The target is a nucleotidyl transferase AbiEii/AbiGii toxin family protein from Fibrisoma montanum.

Target sequence: MYFVNIIRRICDTFNRNSVEYLLIGGTAMALHGYYRHTKTVDGAVVEKPDLDFWYRKTYTNYYNVLKALEELGLEVTQYKAEQSVDLDKAFFRFEFNDYTLDLLPEINLASKFWQATSRREVFGSGGVDIPFMGIEDLIENKKRIGRPKDIEDVENLQRLNDGV

Starting minibinder: QEPLTPVGAFVFHSSGGKDYFVDENNPPPTKDLSEEEVRELIRKADSKTEAFRALRENFRPGGDPSAAYDLVREILELFDY

In silico complex, binder last:
């Protein structure tokens, strides 16, 4: 419940500030119906969820991201006045007790941001549009990373995609 | 609505031809490992959070943040892209 509310709040703020973005990673997989772990209540270690946002790498969009982050109360004022920013190197990670928020200018995918956007899905929650990466692009991204847990994700995502 | 209040932040950015690395949650490292030793810990991590923890606890960037950038890029390549 609380985590869904945080996603909705961040996306509502991004949308109101005209941010171009996609939810990616584990949250996007969950929106497709793939949940990586069964959590236990007997004291097993539970991995803190990540909110991974891929944002379009343009100057207009970057400053819209900064405006949205500032509206959320995050300390980014020092970046708003900068000029000659290298957008390839504009990475933000904010850590909270129960989740992390990552803002990425680029990911390991053959497609450009606009191509991934053309294949995106949108989840409606409480009147807020939540755009997330399409399943084929998620599969490609995980294959390119290639760690054992990513290969497991590929297998499960492929089953979901095949059963459509 | 209340502001989001993080307990830590890592920001990497480049402006005016200079690279910057900001770590607002700055506990002292427990070890002073070489860049390659930290990279090995990062490659063994099971999550992004564990990888950033390895970086924060084991690596002291010098006056040049470019060394920290290479390690952050490694984490991102392993987990996100």
């Amino acid at each position: 419940m609380y985590f869904v509310n945080i996603i909705r709040r961040i996306c509502d703020t991004f949308n109101r500030n005209s941010v171009e973005y996609l939810l990616i990673g584990g949250t996007a997989m969950a929106l497709h119906g793939y949940y990586r772990h069964t959590k236990t209540v007997d004291g097993a270690v539970v991995e803190k969820p990540d909110l991974d946002f891929w944002y379009r790498k343009t100057y207009t969009n970057y400053y819209n991201v900064l405006k949205a982050l500032e509206e959320l109360g995050l300390e980014v004022t020092q970046y708003k006045a900068e000029q000659s920013v290298d957008l390839d190197k504009a990475f933000f990670r904010f850590e909270f007790n129960d989740y992390t928020l990552d803002l990425l200018p680029e990911i390991n995918l053959a497609s450009k941001f606009w191509q991934a956007t053309s294949r995106r899905e949108v989840f409606g929650s409480g009147g807020v549009d939540i755009p997330f990466m399409g399943i084929e692009d998620l599969i490609e991204n995980k294959k390119r990373i290639g760690r054992p847990k990513d290969i497991e994700d590929v297998e499960n995502l492929q089953r979901l995609n095949d059963g459509v | 609505q209340e502001p989001l209040t993080p307990v830590g932040a890592f920001v990497f950015h480049s402006s005016g031809g200079k690279d910057y690395f900001v770590d607002e949650n700055n506990p002292p490292p427990t070890k002073d490992l070489s860049e390659e030793e930290v990279r090995e810990l990062i490659r063994k991590a099971d999550s992004k959070t564990e990888a950033f923890r390895a970086l924060r606890e084991n690596f002291r960037p010098g006056g040049d943040p470019s060394a920290a950038y290479d390690l952050v890029r490694e984490i991102l390549e392993l987990f996100d892209y």

Nothing here was measured in a lab: the structures and the outcomes are all computed predictions.

Round 1 edits the binder with P6D/F12L. P6 rests on the target's L74, F94 and F96, while F12 lies against target K89 and pairs its backbone with F91. Checked in silico, this looks like a wash, so the starting design remains the running best. D6 meets the same residues as the proline, and L12 keeps the backbone pairing while its side chain shifts to F91, which may explain why little changes.

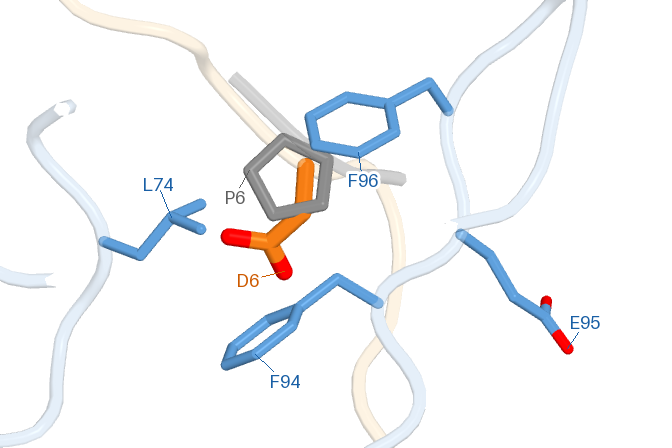
P6D beside target L74, F94, E95 and F96, with the old side chain gray, the new one orange and the target's residues blue. Each close-up shows one of several predicted models, with close polar atoms joined by dashes; only those that persist from model to model count as bonds in the text.

Round 2 is F52E/R56N. Binder F52 sits against the target's F91 and R93, and R56, on the same helix, forms a salt bridge with target E95. Predicted binding deteriorates sharply, and the pair is dropped. The variant cannot be placed reliably on the target. Giving up an aromatic contact and a charge pair together is a plausible cause, though their shares are unknown.

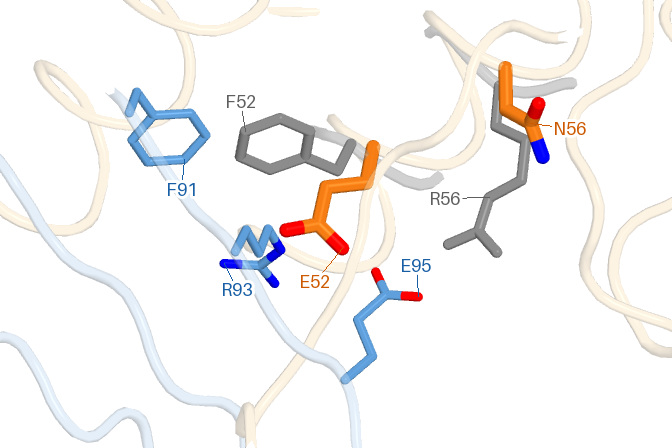
F52E/R56N laid onto the earlier pose, with target F91, R93 and E95.

Round 3 tries E2T/Y81W. The backbone of binder E2 hydrogen bonds to target R9, and Y81, the last residue, touches target L104, E106 and I107. The variant shows essentially unchanged binding in the model and is not kept. T2 makes the same backbone bond. W81 holds on to L104 and I107 and reaches I24, D52 and N141, so there seems to be room for a larger ring, with no evident reward.

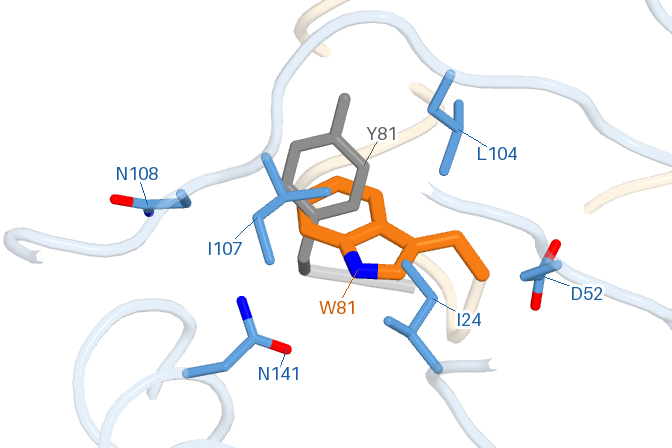
Y81W, with the old binder laid onto the new pose, among target I24, D52, L104, I107, N108 and N141.

Round 4 makes L78K, at a binder helix position that only grazes the target's I145, R147 and D150. With this edit, binding is expected to be comparable, and the running best stands. K78 hydrogen bonds to R147 through its backbone, so the side chain probably matters little here.

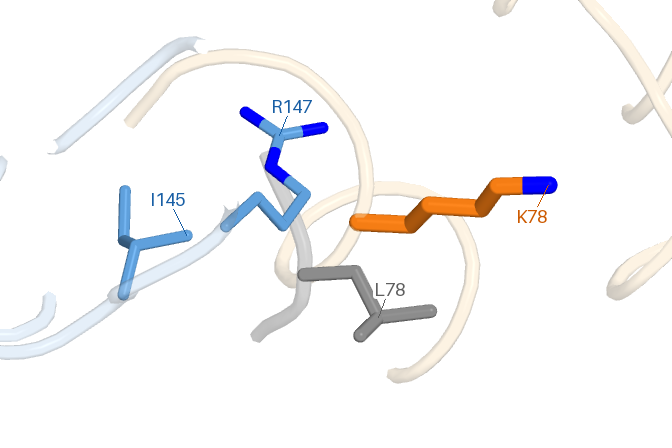
L78K near target I145 and R147.

Round 5 is K44R/Y69I. Binder K44 has no lasting contact with the target, while Y69 leans on target K89. The computed result is another wash, and neither edit is kept. R44 and I69 both lack steady contacts, but binder S14 gains a backbone bond to K89. The tyrosine's contact appears dispensable.

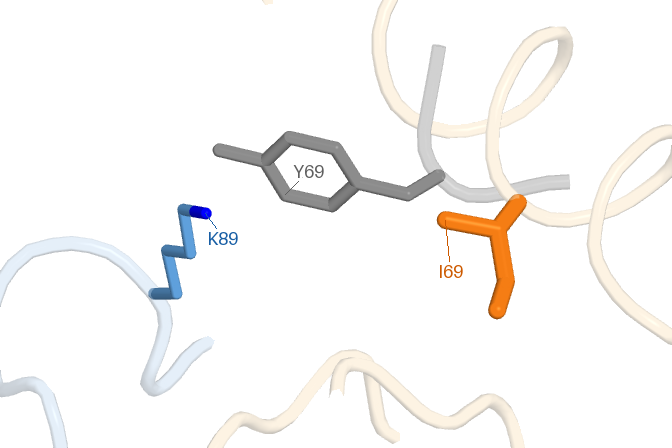
Y69I and target K89.

Round 6 tries L76I. This binder helix residue packs against the target's F91 and L104. Modelled binding improves, and the variant becomes the running best. I76 touches the same pair, but other contacts shift: binder G16 gains a backbone bond with target Q83 and binder E77 one with target N108, while binder K48 loses its salt bridge to target D102. Isoleucine branches closer to the backbone than leucine, which may seat the helix a little differently on this hydrophobic patch.

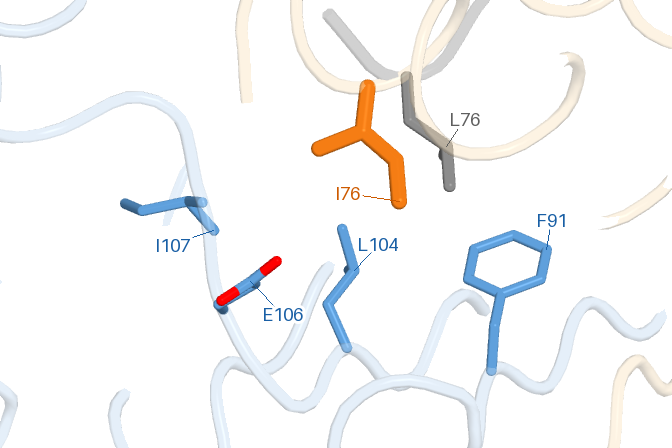
L76I with target F91, L104, E106 and I107.

Round 7 edits a binder strand with A9L/F12Y. A9 touches target F94, and F12 still meets target K89 and pairs with F91. The variant shows reduced predicted binding and is set aside. L9 stays on F94, while Y12 keeps the backbone pairing but loses K89. Since L12 also left K89 in round 1 without an overall penalty, bulk at position 9 is a suspect, though the added hydroxyl could also be responsible.

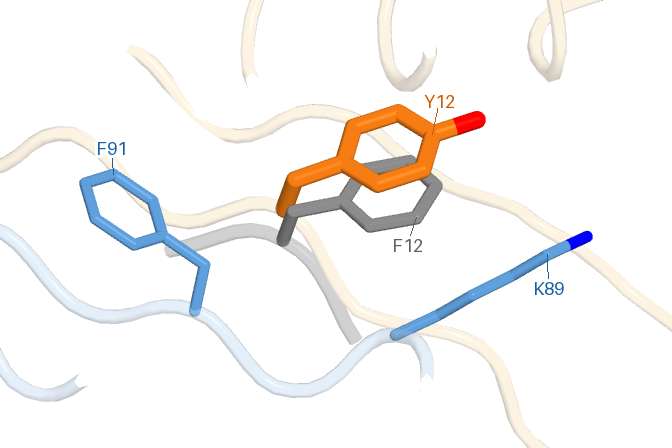
F12Y beside target K89 and F91.

Round 8 is A9Y/F79Y, changing the alanine on target F94 and a binder phenylalanine that rests on target R147. If these edits are made, binding is predicted to be poorer, so they are dropped. Each tyrosine keeps its predecessor's partner, but the bond from binder G16 to target Q83 disappears. Both larger residues at position 9 have accompanied a decline, suggesting limited room, although neither was tried alone.

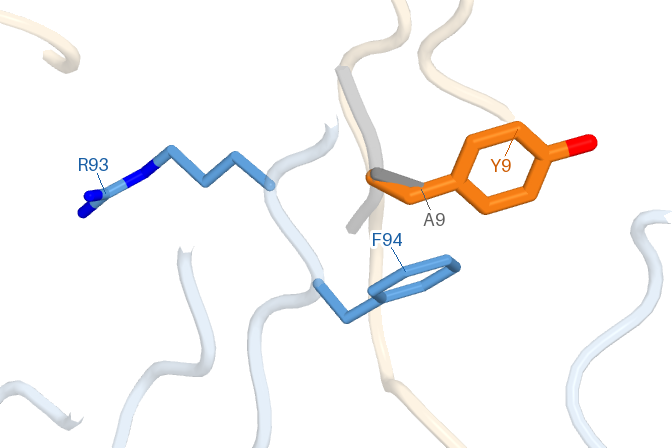
A9Y next to target R93 and F94.

Round 9 makes E2P, where the binder's backbone bonds to target R9. In silico it looks like a draw, and the running best is unchanged. Proline preserves the bond, as threonine did, which fits a contact that needs no particular side chain.

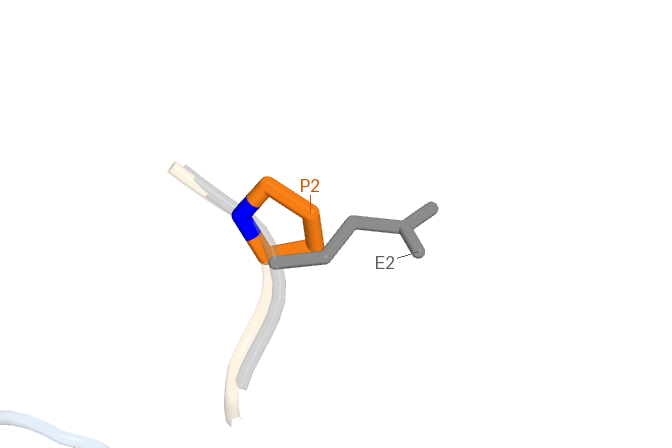
E2P, with no target residue close enough to draw.

Round 10 is V72L/Y81F. Binder V72 touches target F91. In the running best, Y81 lies against the target's I24, D52, D102 and L104, hydrogen bonds to D102, and makes backbone bonds with G25 and N141. Predicted binding improves, making this the new running best. Binder L72 stays on F91, which binder F10 now touches too. F81 retains G25, D52, D102 and L104. Leucine may fill the space around F91 more fully, and the tyrosine hydroxyl seems unnecessary, but the gain belongs to the pair.

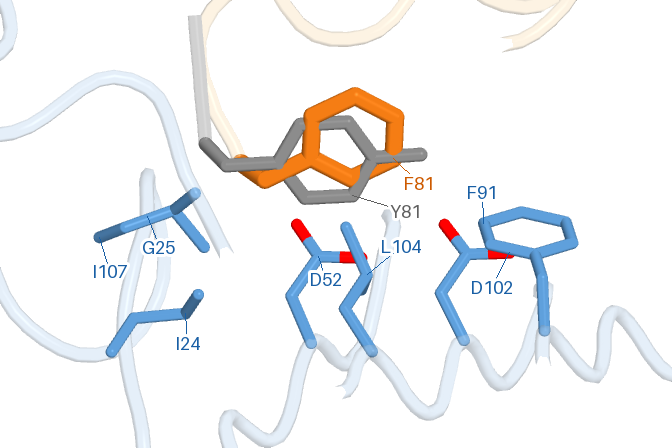
Y81F among target I24, G25, D52, F91, D102, L104 and I107.

Round 11 tries H13I. This binder strand residue hydrogen bonds to target Y62, touches Y79, E82, V85 and A90, and pairs its backbone with K89. The variant shows weaker binding in the prediction and is not kept. I13 keeps Y79, V85 and A90 and adds F92, but both hydrogen bonds go, along with the E82 contact. The site probably suits a side chain that can pack and hydrogen bond at once.

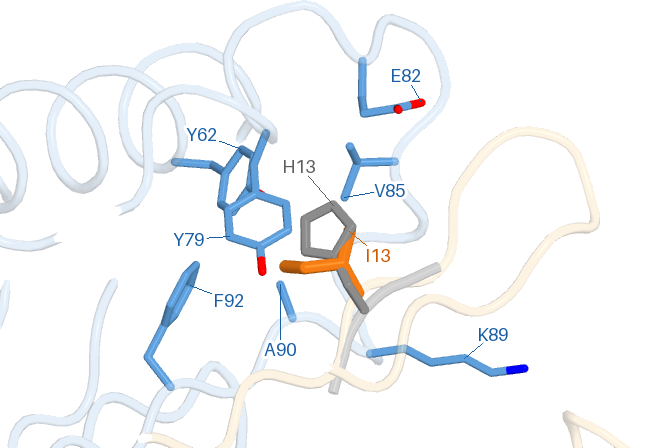
H13I with target Y62, Y79, E82, V85, K89, A90 and F92.

Round 12 is N26G/K48R. Binder N26 is in a loop with no stable target contact, while K48 now forms salt bridges with the target's D50, D52 and D102. With both edits, binding is expected to be better, and the variant takes over as the running best. G26 makes no steady contact either. R48 keeps all three salt bridges, despite coming close to the positive target R93. Arginine's broad charged group may span the acidic cluster better, though glycine could also help by easing the loop.

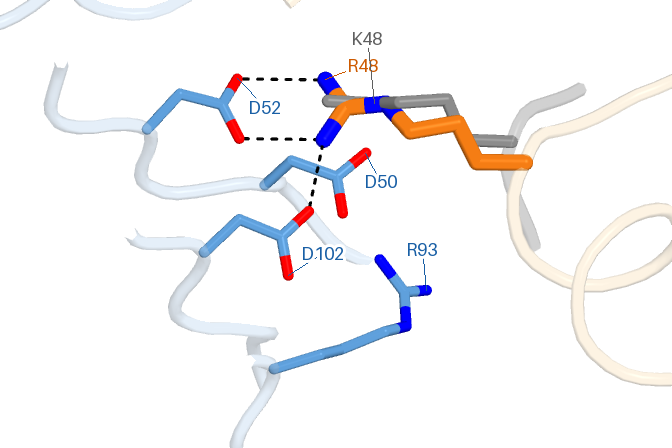
K48R with target D50, D52, R93 and D102.

Round 13 makes I76V/F81L. Both binder residues touch target L104, and F81 also meets target D102 and bonds to the backbone of G25. The computed result is a large downgrade, and the pair is discarded. V76 touches F91 and L104. L81 lies on the target's I24, D52 and L104, leaving D102 and moving its backbone bond to target G26. Shrinking two side chains that share L104 may leave the patch poorly filled.

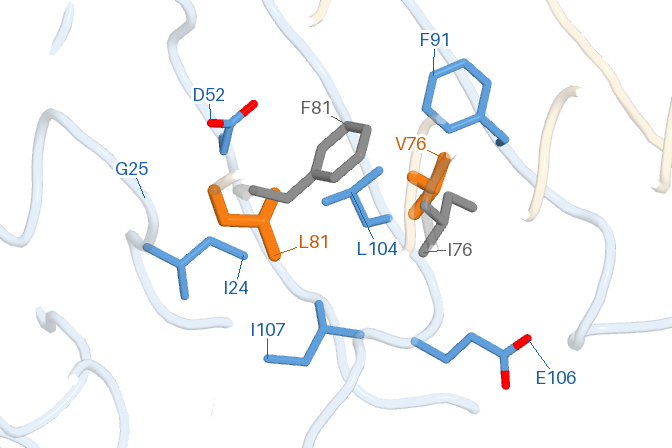
F81L and I76V with target I24, G25, D52, F91, L104, E106 and I107.

Round 14 tries S47K, at a binder loop position that just brushes target E47. Modelled binding falls steeply, and the edit is dropped. No dependable bound arrangement emerges, so contacts cannot explain the result. Lysine might seem a natural partner for glutamate, but serine just before a helix often caps it, and losing that could unsettle neighbouring binder R48.

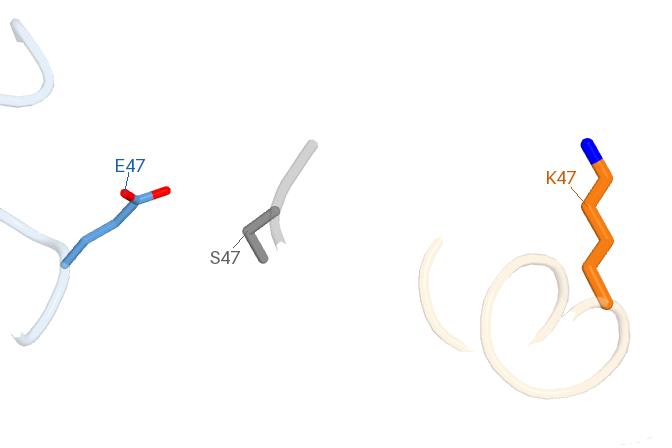
S47K laid onto the earlier pose, beside target E47.

Round 15 is H13I/R73K. Binder H13 now hydrogen bonds to target E82 as well as Y62, with its K89 pairing intact, while R73 makes no consistent target contact. The variant shows greatly reduced predicted binding and is not kept. I13 again trades its hydrogen bonds for contact with F92, and binder D19 loses its salt bridge to target K89. K73 stays off the target. Round 11 points to the histidine's loss as a cause, but the steeper drop could reflect R73K or the changed background.

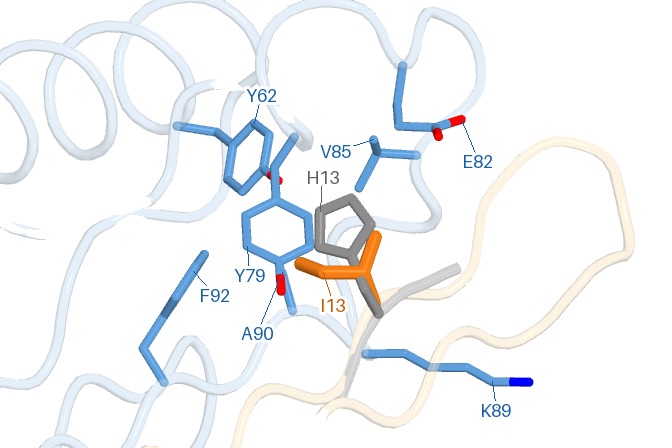
H13I amid target Y62, Y79, E82, V85, K89, A90 and F92.

The best design overall comes from round 12 and carries N26G/K48R/V72L/L76I/Y81F. It is predicted to bind far better than the start, with a confidently modelled interface.

Final sequence: QEPLTPVGAFVFHSSGGKDYFVDENGPPPTKDLSEEEVRELIRKADSRTEAFRALRENFRPGGDPSAAYDLLREIIELFDF

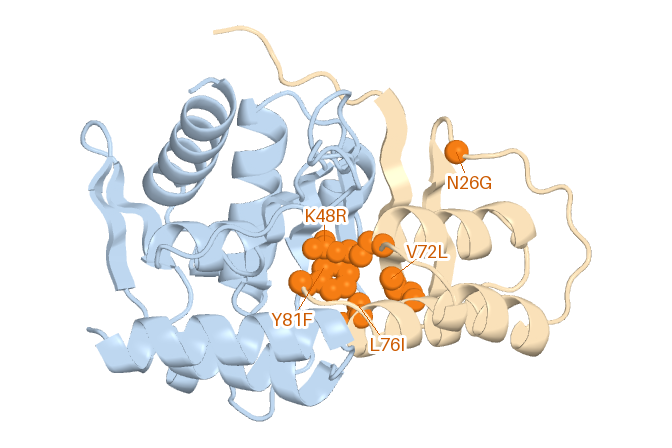
The final complex, with the target pale blue, the binder pale orange and the side chains that differ from the start as orange spheres.

The predictions favor a binder whose strand, from residue 7 to 14, pairs with the target's backbone at E95, R93, F91, K89 and D86. Along that strand, they favor histidine at 13 for its hydrogen bonds to target Y62 and E82, and probably a small residue at 9. Over target F91 and L104, they favor well-fitted hydrophobic side chains: isoleucine at binder position 76 and, as a pair, leucine at 72 and phenylalanine at 81. The target's acidic D50, D52 and D102 suit a positive residue at 48, with arginine in the best design. Binder F52, R56 and S47 are best left in place.

Binder positions 2 and 78 look tolerant, as do 6, 12, 44 and 69 for the swaps in rounds 1 and 5. The changes the predictions advise against are isoleucine at 13, lysine at 47, shrinking 76 and 81 together, and giving up the ring at 52 along with the charge at 56.